User: One lone glutamate sits in a loop beside a greasy, strand-built patch on the murein hydrolase activator EnvC family protein from unclassified Cupriavidus. What does a nanobody use to hold a surface like that? These are the two chains, each numbered straight along from its first residue.
Target: SASRPPASSIRLQWPADGRVTAGFSPPASKGLSIAVPANGTVRAAAAGRAIHVGNLRGYGMLVIVKHSDDWLTVYGNLDQPLVTEGAQVSAGQDVGRMGASPSELHFEVRGNGKPVDPAAYLPSRG
Starting nanobody: EVQLQASGGGLVQPGGSLRLSCAASGIIVQTYDMSWYRQAPGKQREVVATIDILGSAYYQDSVEGRFTISRDMAKNTVYLQMNSLKPEDTAVYFCNARRPSDPSLQYWGQGTQVTVSS

Predicted complex (target, then binder):
Amino acid sequence: SASRPPASSIRLQWPADGRVTAGFSPPASKGLSIAVPANGTVRAAAAGRAIHVGNLRGYGMLVIVKHSDDWLTVYGNLDQPLVTEGAQVSAGQDVGRMGASPSELHFEVRGNGKPVDPAAYLPSRG
Amino acid sequence: EVQLQASGGGLVQPGGSLRLSCAASGIIVQTYDMSWYRQAPGKQREVVATIDILGSAYYQDSVEGRFTISRDMAKNTVYLQMNSLKPEDTAVYFCNARRPSDPSLQYWGQGTQVTVSS
């Protein structure tokens, strides 16, 4: 049987302003790819605590923000983190910087440890 | 003080099942890569299964399809469900926690004996 998202919802803001270049399609993609200009920064999608800052096998340099017992967000393919492990972060706070060439942020939302489609929790872009 | 308390070992017939538990204190399991290792007499300790901080599971080839690693965040506990056990699975099993951002930060639990014999 398929896992369900948590009953509590979360409201996220976009971590970056660029186009979504790849969508959620597990197992191949567990999140979104979002275009970011060279040296651009990416922002926390909600307030929380940075529970991991550094490399992770299969993800490269990333930041993971824990929002509650139910919700995490993942900010991957970063050149440089802009927060320290353990730090409290505010919604919209810069958490990472992309490299010298245009690149794509890898953005995941985890509900009860499972990847979920981030589009379900982000505002519509009008 | 960090403690990883492994339990659930025992004697079981081939084809049987056991569930190992690793209760952690002094750390939060979500922020560590959690692994089960095993060591048979006269052999080197080898990794059997790992669950990373994002919940992705990885297995040694010889146990894939038979063993399942999982976590219970509320109990701060990691499990290894071992099915279709074989005599070659006989070993002392150890729980390990390793910080992915600094792999030199790691902790080991005491072992729990698993014996598979007819």

Model: That glutamate is E85, the only acid at the target's site. Around it, strands present I51, H52, V53, L56, Y59, L62, I64, L72 and V74, with K66 and R110 adding positive charge, and loops add K30 and R57. In the starting design, CDR1 places Q30 on I51 and K66. CDR2 sets I53 and L54 into the greasy patch, and CDR3 brings R99 and S101 to E85, with P100 on H52 and L56. Every structure and every binding outcome discussed here is a computed prediction, not a laboratory measurement.

User: Start with the greasy patch. Which direction does binding move with L to I at position 54, in CDR2?

Model: Downward: the design is predicted to bind worse, so L54 stays. L54 packs against the target's L56, Y59, I64 and V74, and its backbone hydrogen-bonds to R110. I54 is just as greasy but branches closer to the backbone, so it may fill the pocket less well. The variant's modelled pose is too uncertain to show which contacts survive.

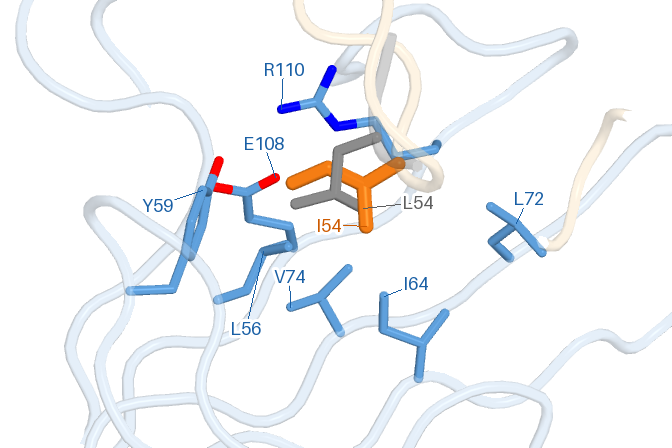
L54I in close-up, with the old side chain in gray, the new one in orange and target residues including L56, Y59, I64, V74 and R110 in blue. In every panel, a dashed line is a polar contact in that particular model; the text follows the consensus of the predictions, so the two can differ.

User: Now a design with four substitutions: S to A at position 56 in CDR2, and R to K at 99, P to N at 100 and S to F at 101 in CDR3. Indicate the direction of any change in binding.

Model: Sharply downward: binding is predicted to deteriorate a great deal, and none of the four is kept. Before the change, S56 only grazes K30, R99 forms a salt bridge with E85, P100 packs on H52 and L56, and S101 hydrogen-bonds to E85. The new pose is not modelled reliably, so the replacements' contacts can't be read. One plausible factor is that F101 lacks the polar group S101 offers E85, but the four changes came together and no single one can be blamed.

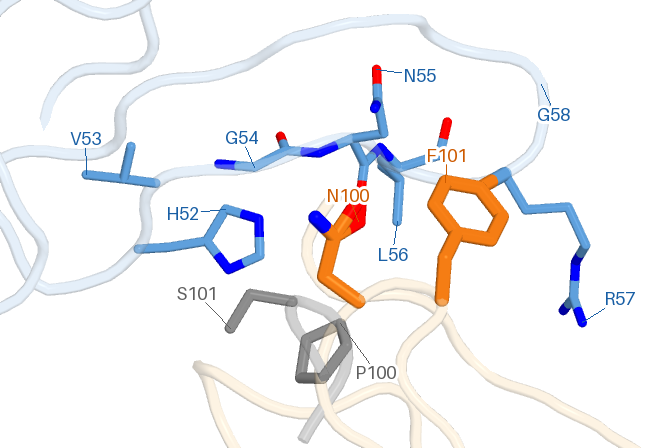
P100N and S101F in close-up, near the target's H52, V53, L56 and R57.

User: Take position 99 by itself, then. Does R to N there favour or disfavour binding?

Model: It is predicted to disfavour binding, and R99 remains. R99 carries a positive charge that pairs with the negative E85. N99 is polar but neutral, so it cannot form that salt bridge, which probably accounts for at least part of the loss. Its own contacts are unclear, since the model does not settle on a dependable pose.

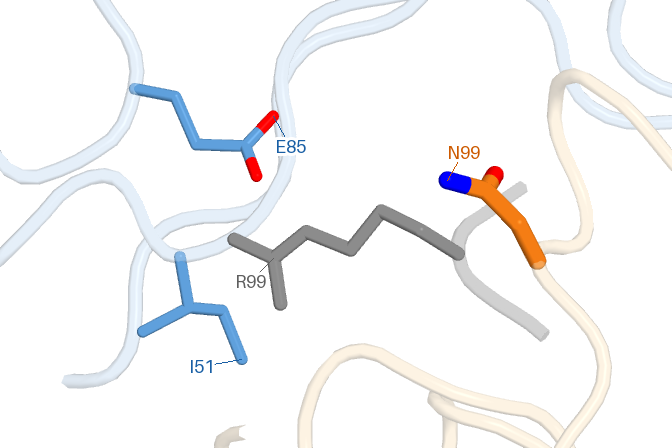
R99N in close-up, with the target's I51 and E85.

User: What about a residue away from the contacts? Estimate whether V to I at position 29, in CDR1, improves, impairs or maintains binding.

Model: It likely improves binding, by a plain margin, and I29 is carried forward into the best design so far. Neither V29 nor I29 holds a steady contact with the target. The one recorded difference is at L54, which now also packs on R110. The slightly larger greasy side chain may help support the binder's own loops, but the contacts don't establish that.

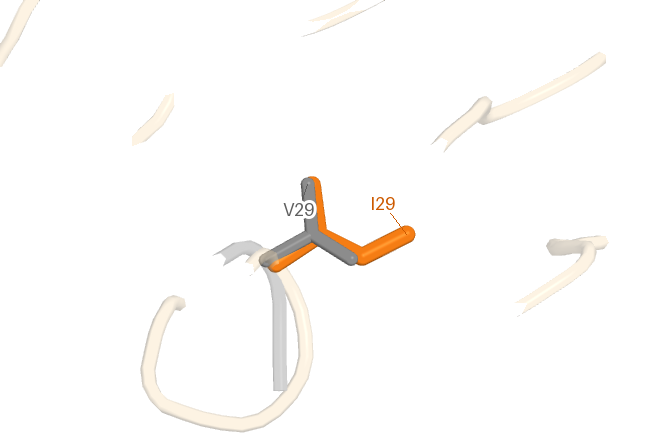
V29I in close-up, where no target residue lies close enough to be drawn.

User: Y58 in CDR2 packs on the target's R57. A colleague thinks Y to L at position 58 binds more poorly than the best design so far. Is that true?

Model: Yes, your colleague is right as far as the prediction goes: binding is expected to be worse, and Y58 stays. L58 has no steady contact with the target, so the packing on R57 is gone. L is greasy but lacks the flat aromatic ring that Y can lay against a long, charged side chain such as R57, which is a likely reason for the drop.

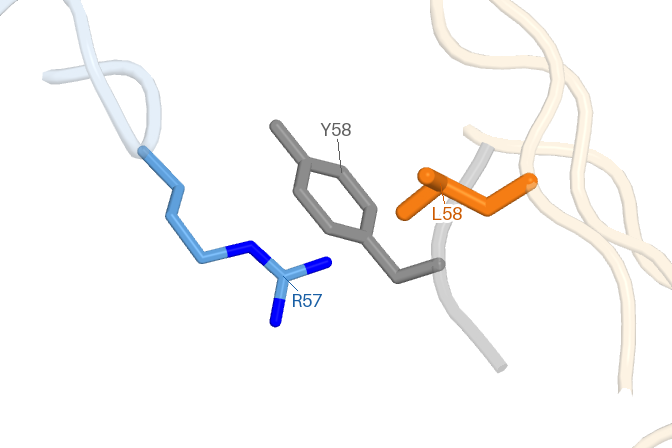
Y58L in close-up, beside the target's R57.

User: Over in CDR1, does Q to E at position 30 help or hurt?

Model: Neither: predicted binding is about the same, and Q30 is retained for now. Q30 packs on I51 and hydrogen-bonds to K66. E30 packs on K66 and forms a salt bridge with it, but its contact with I51 is no longer seen. Gaining a charge pair while losing a greasy contact may roughly balance out.

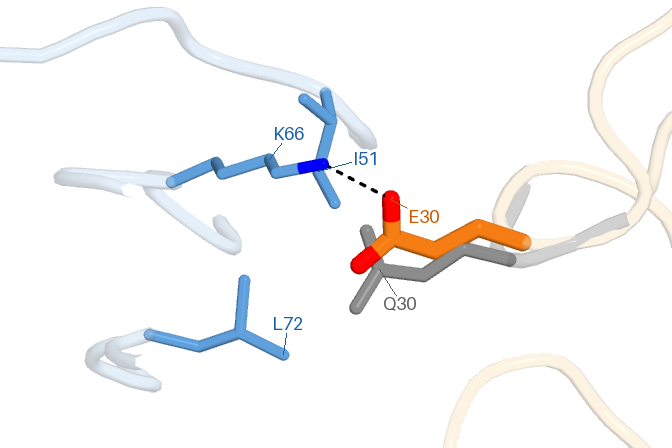
Q30E in close-up, with the target's I51, K66 and L72.

User: E85 is negative, so a positive neighbour sounds appealing. Which direction does binding move with S to K at position 101, in CDR3?

Model: Far downward, according to the prediction, and S101 is kept. The contacts of K101 look rich: it forms a salt bridge with E85, packs on H52, and its side chain hydrogen-bonds to the backbone of V53. S101 has just its hydrogen bond to E85. Elsewhere, Y58 loses its packing on R57, which may contribute, but the listed contacts don't explain so large a fall. Counting attractive contacts would have misled us here.

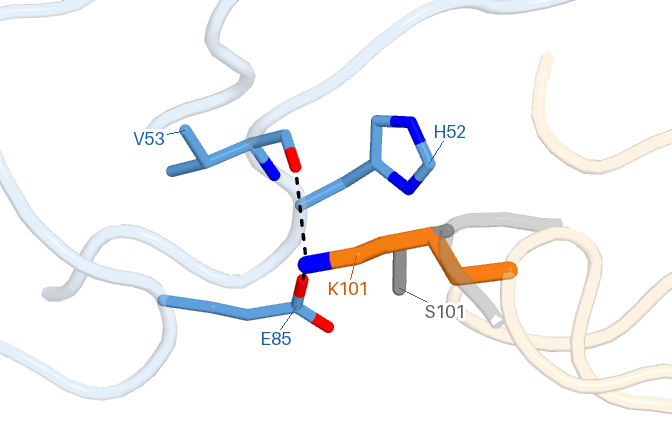
S101K in close-up, with the target's H52, V53 and E85.

User: Back to position 99, where R99 pairs with E85. For R to K alone, indicate the direction of any change.

Model: Upward: binding is predicted to improve, and K99 joins I29 in the best design so far. K99 keeps the positive charge and the salt bridge with E85. With N99 predicted to be worse, a positive charge seems to matter here. Why K should beat R is not visible in the contacts, which are the same for both.

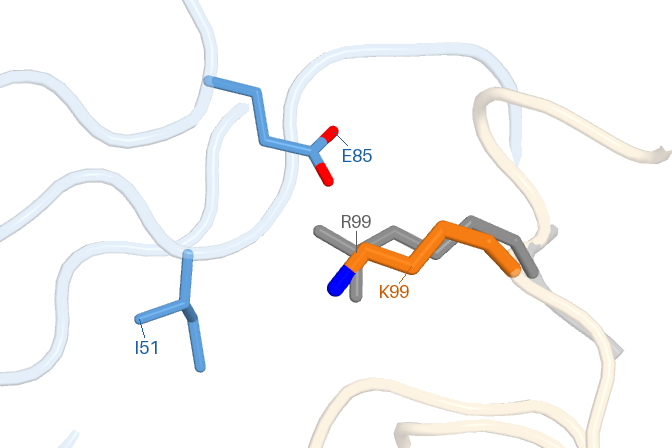
R99K in close-up, with the target's I51 and E85.

User: Does Y to R at position 58 favour or disfavour binding?

Model: It is predicted to disfavour binding, so Y58 stays once more. R58 still packs on the target's R57, but now two positive charges sit close together, and their repulsion probably costs something. T31, in CDR1, also loses its packing on I51.

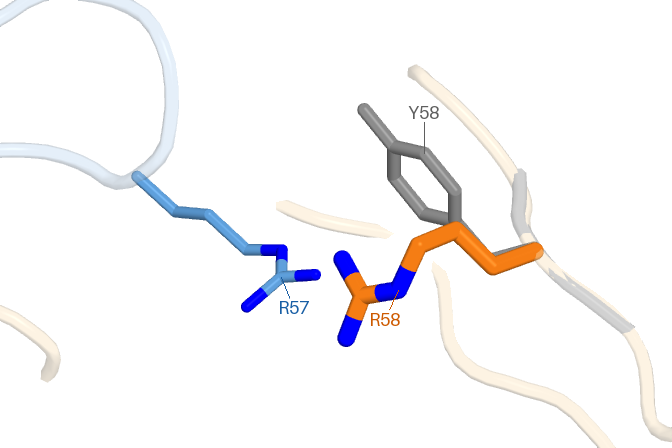
Y58R in close-up beside the target's R57, with the old binder laid onto the new pose.

User: Estimate whether L to Q at position 54 improves, impairs or maintains binding.

Model: It likely impairs binding severely, and L54 is kept. In the best design so far, L54 packs on L56, Y59, I64, V74 and R110, with its backbone hydrogen-bonded to R110. Q54 is of similar size but polar, and burying a polar group among greasy neighbours is a likely penalty. The variant's own pose is too uncertain to interpret.

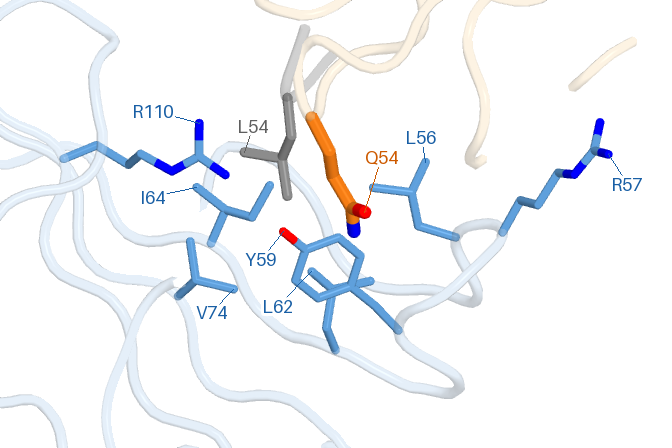
L54Q in close-up near the target's L56, Y59, I64, V74 and R110, with the variant laid onto the earlier design's pose.

User: Next, four substitutions together: I to S at position 28, Q to E at 30 and D to A at 33 in CDR1, plus A to P at 57 in CDR2. My colleague expects this design to bind more poorly than the best so far. Do you agree?

Model: No, it is predicted to bind more strongly, and all four changes are carried forward. Only position 30 touches the target steadily. Q30 packs on I51 in the previous best, whereas E30 packs on both I51 and K66 and adds a salt bridge with K66. That opposite-charge pair may help, though E30 alone made little difference in an earlier background. S28, A33 and P57 have no steady target contacts, and their separate effects are unknown.

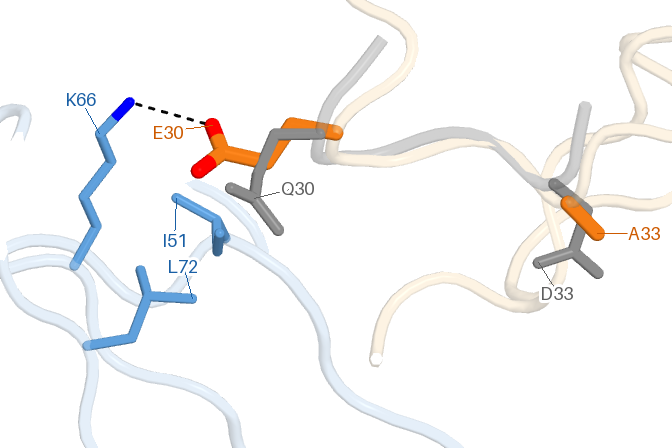
Q30E and D33A in close-up, with the target's I51, K66 and L72.

User: R57 is positive, so does Y to D at position 58 help or hurt?

Model: It hurts, by prediction, and Y58 remains. D58 does form a salt bridge with R57, replacing the packing of Y58. Still, the small acid offers no aromatic surface, and the charge pair apparently doesn't make up for that. L58 and R58 also fell short, which fits a preference for an aromatic side chain here.

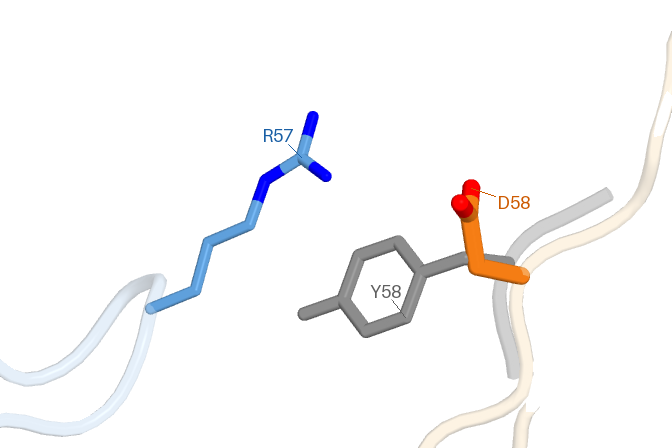
Y58D in close-up, beside the target's R57.

User: Which direction does binding move with S to T at position 28, Y to K at 58, S to T at 101 and D to N at 102, all in one design?

Model: Far downward in the predictions, and none of the four is adopted. K58 loses the packing on R57 that Y58 provides. T101 loses the hydrogen bond to E85 and only brushes H52, V53 and G54. Positions 28 and 102 have no steady target contact before or after. Losing the two contacts may well matter, but the design can't divide the damage between them.

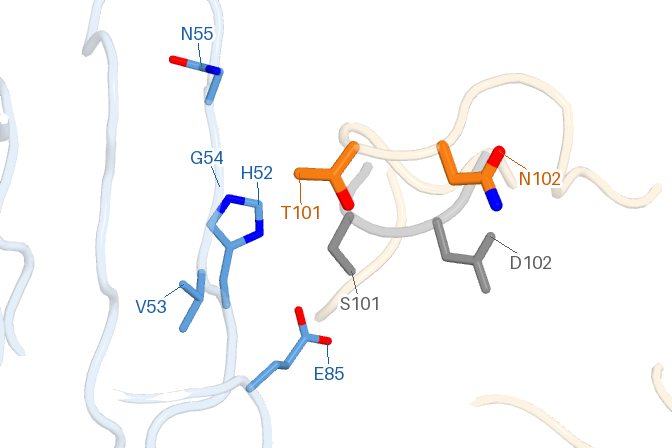
S101T and D102N in close-up, with the target's H52, V53, G54, N55 and E85.

User: Another group: E to R at position 30, A to D at 33, Y to F at 58 and S to T at 101. Indicate the direction of any change.

Model: Strongly downward: binding is predicted to deteriorate, and the best design so far is unchanged. In that design E30 packs on I51 and K66 and pairs with K66, Y58 packs on R57, and S101 hydrogen-bonds to E85, while A33 has no steady contact. R30 would put a positive charge where K66 is already positive, a plausible source of trouble. With four changes and no dependable pose, the cause stays open, and F58 isn't tested fairly.

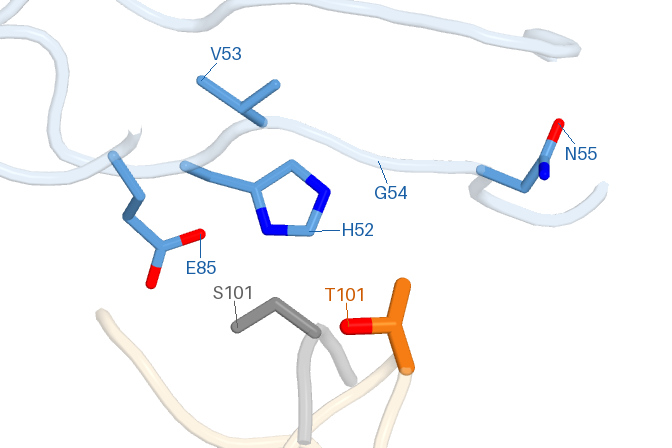
S101T in close-up near the target's H52, V53 and E85, with the variant laid onto the earlier design's pose.

User: Does S to A at position 56, on its own, favour or disfavour binding?

Model: It does neither: predicted binding is about the same, and S56 is kept. S56, in CDR2, only grazes the target's K30, and A56 has no steady contact. Little is lost because little was there, which suggests that this position carries hardly any of the interface.

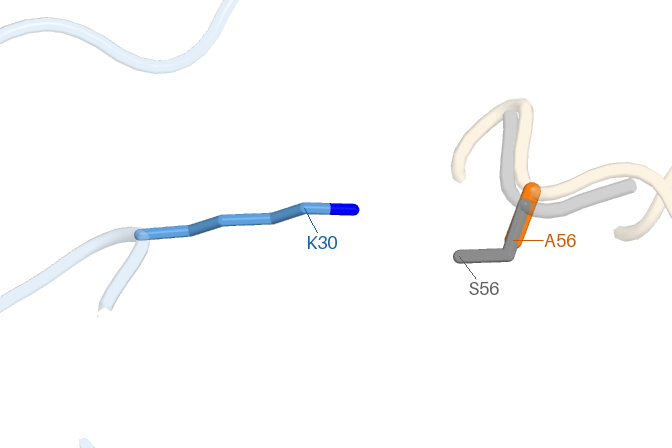
S56A in close-up, beside the target's K30.

User: Estimate the effect of T to I at position 31 in CDR1, D to A at 52 and Y to I at 58 in CDR2, and S to G at 101 in CDR3, made together.

Model: They likely impair binding badly, and all four are set aside. I31 still packs on I51, as T31 does. But A52 loses the packing of D52 on L56, I58 loses that of Y58 on R57, and G101, with no side chain to offer, loses the hydrogen bond to E85. P100 gains packing on L56, evidently not enough to compensate. The combined losses fit the result without showing which matters most.

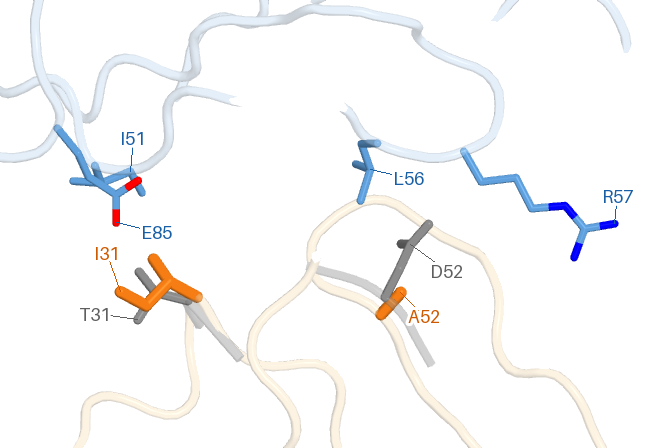
T31I and D52A in close-up, with the target's I51, L56, R57 and E85.

User: Is it true, as my colleague thinks, that L to S at position 54 binds more poorly than the best design so far?

Model: Yes, your colleague's view matches the prediction, and the drop is large; L54 stays. S54 is both smaller and more polar than L54, so it probably can't fill the greasy site formed by L56, Y59, I64 and V74. Its pose isn't modelled dependably, so the fate of the backbone hydrogen bond to R110 is unknown.

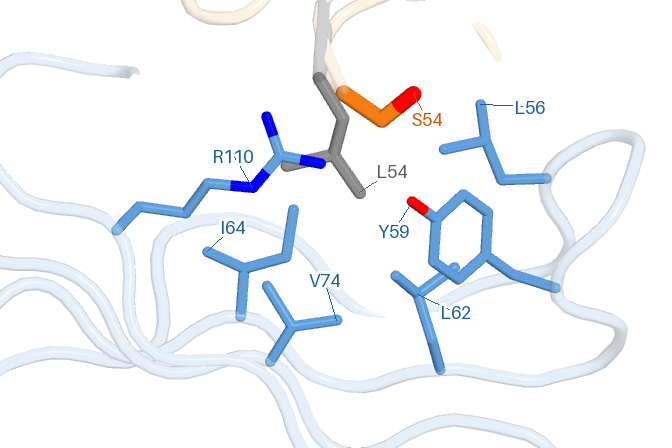
L54S in close-up near the target's L56, Y59, I64, V74 and R110, with the variant laid onto the earlier design's pose.

User: Which design stands as the overall best, and what is its sequence?

Model: The one carrying S28, I29, E30, A33, P57 and K99. It is predicted to bind far better than the starting design, though whether it binds in reality is unknown.
Best design: EVQLQASGGGLVQPGGSLRLSCAASGISIETYAMSWYRQAPGKQREVVATIDILGSPYYQDSVEGRFTISRDMAKNTVYLQMNSLKPEDTAVYFCNARKPSDPSLQYWGQGTQVTVSS

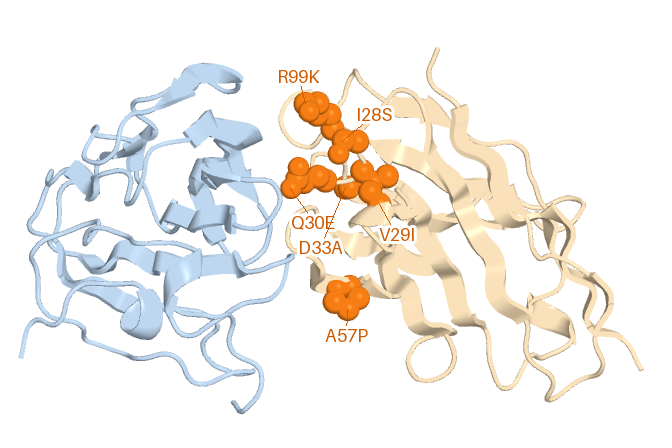
The whole final complex, with the target in pale blue, the binder in pale orange and the side chains that differ from the start as orange spheres.

User: So what does this target want from a binder?

Model: The predictions favor a greasy centre framed by well-placed polar and charged contacts. At the centre, keep L at position 54: I is predicted to be worse, and Q and S far worse. I53 packs beside it on H52, L56 and I64, but was never varied.

At position 99, favor a positive side chain facing E85, with K ahead of R and neutral N disfavoured. At 101, keep the small, polar S, which hydrogen-bonds to E85. K is far worse there despite its salt bridge, while F, T and G appear only in groups that fail, so their own effects are unsettled.

At 58, keep the aromatic Y against R57. L, R and D are each predicted to be worse alone; K, F and I were tried only in groups. At 30, E suits K66, though its benefit is unproven: alone it was neutral, and it improved matters only alongside other changes.

T31, D52 and P100 also touch the target, but their changes were never isolated. Position 56 seems tolerant of A. I29 shows that a residue without steady target contact can still matter. Above all, avoid polar side chains at 54, avoid placing positive charge beside R57, and don't assume that a new salt bridge means better binding.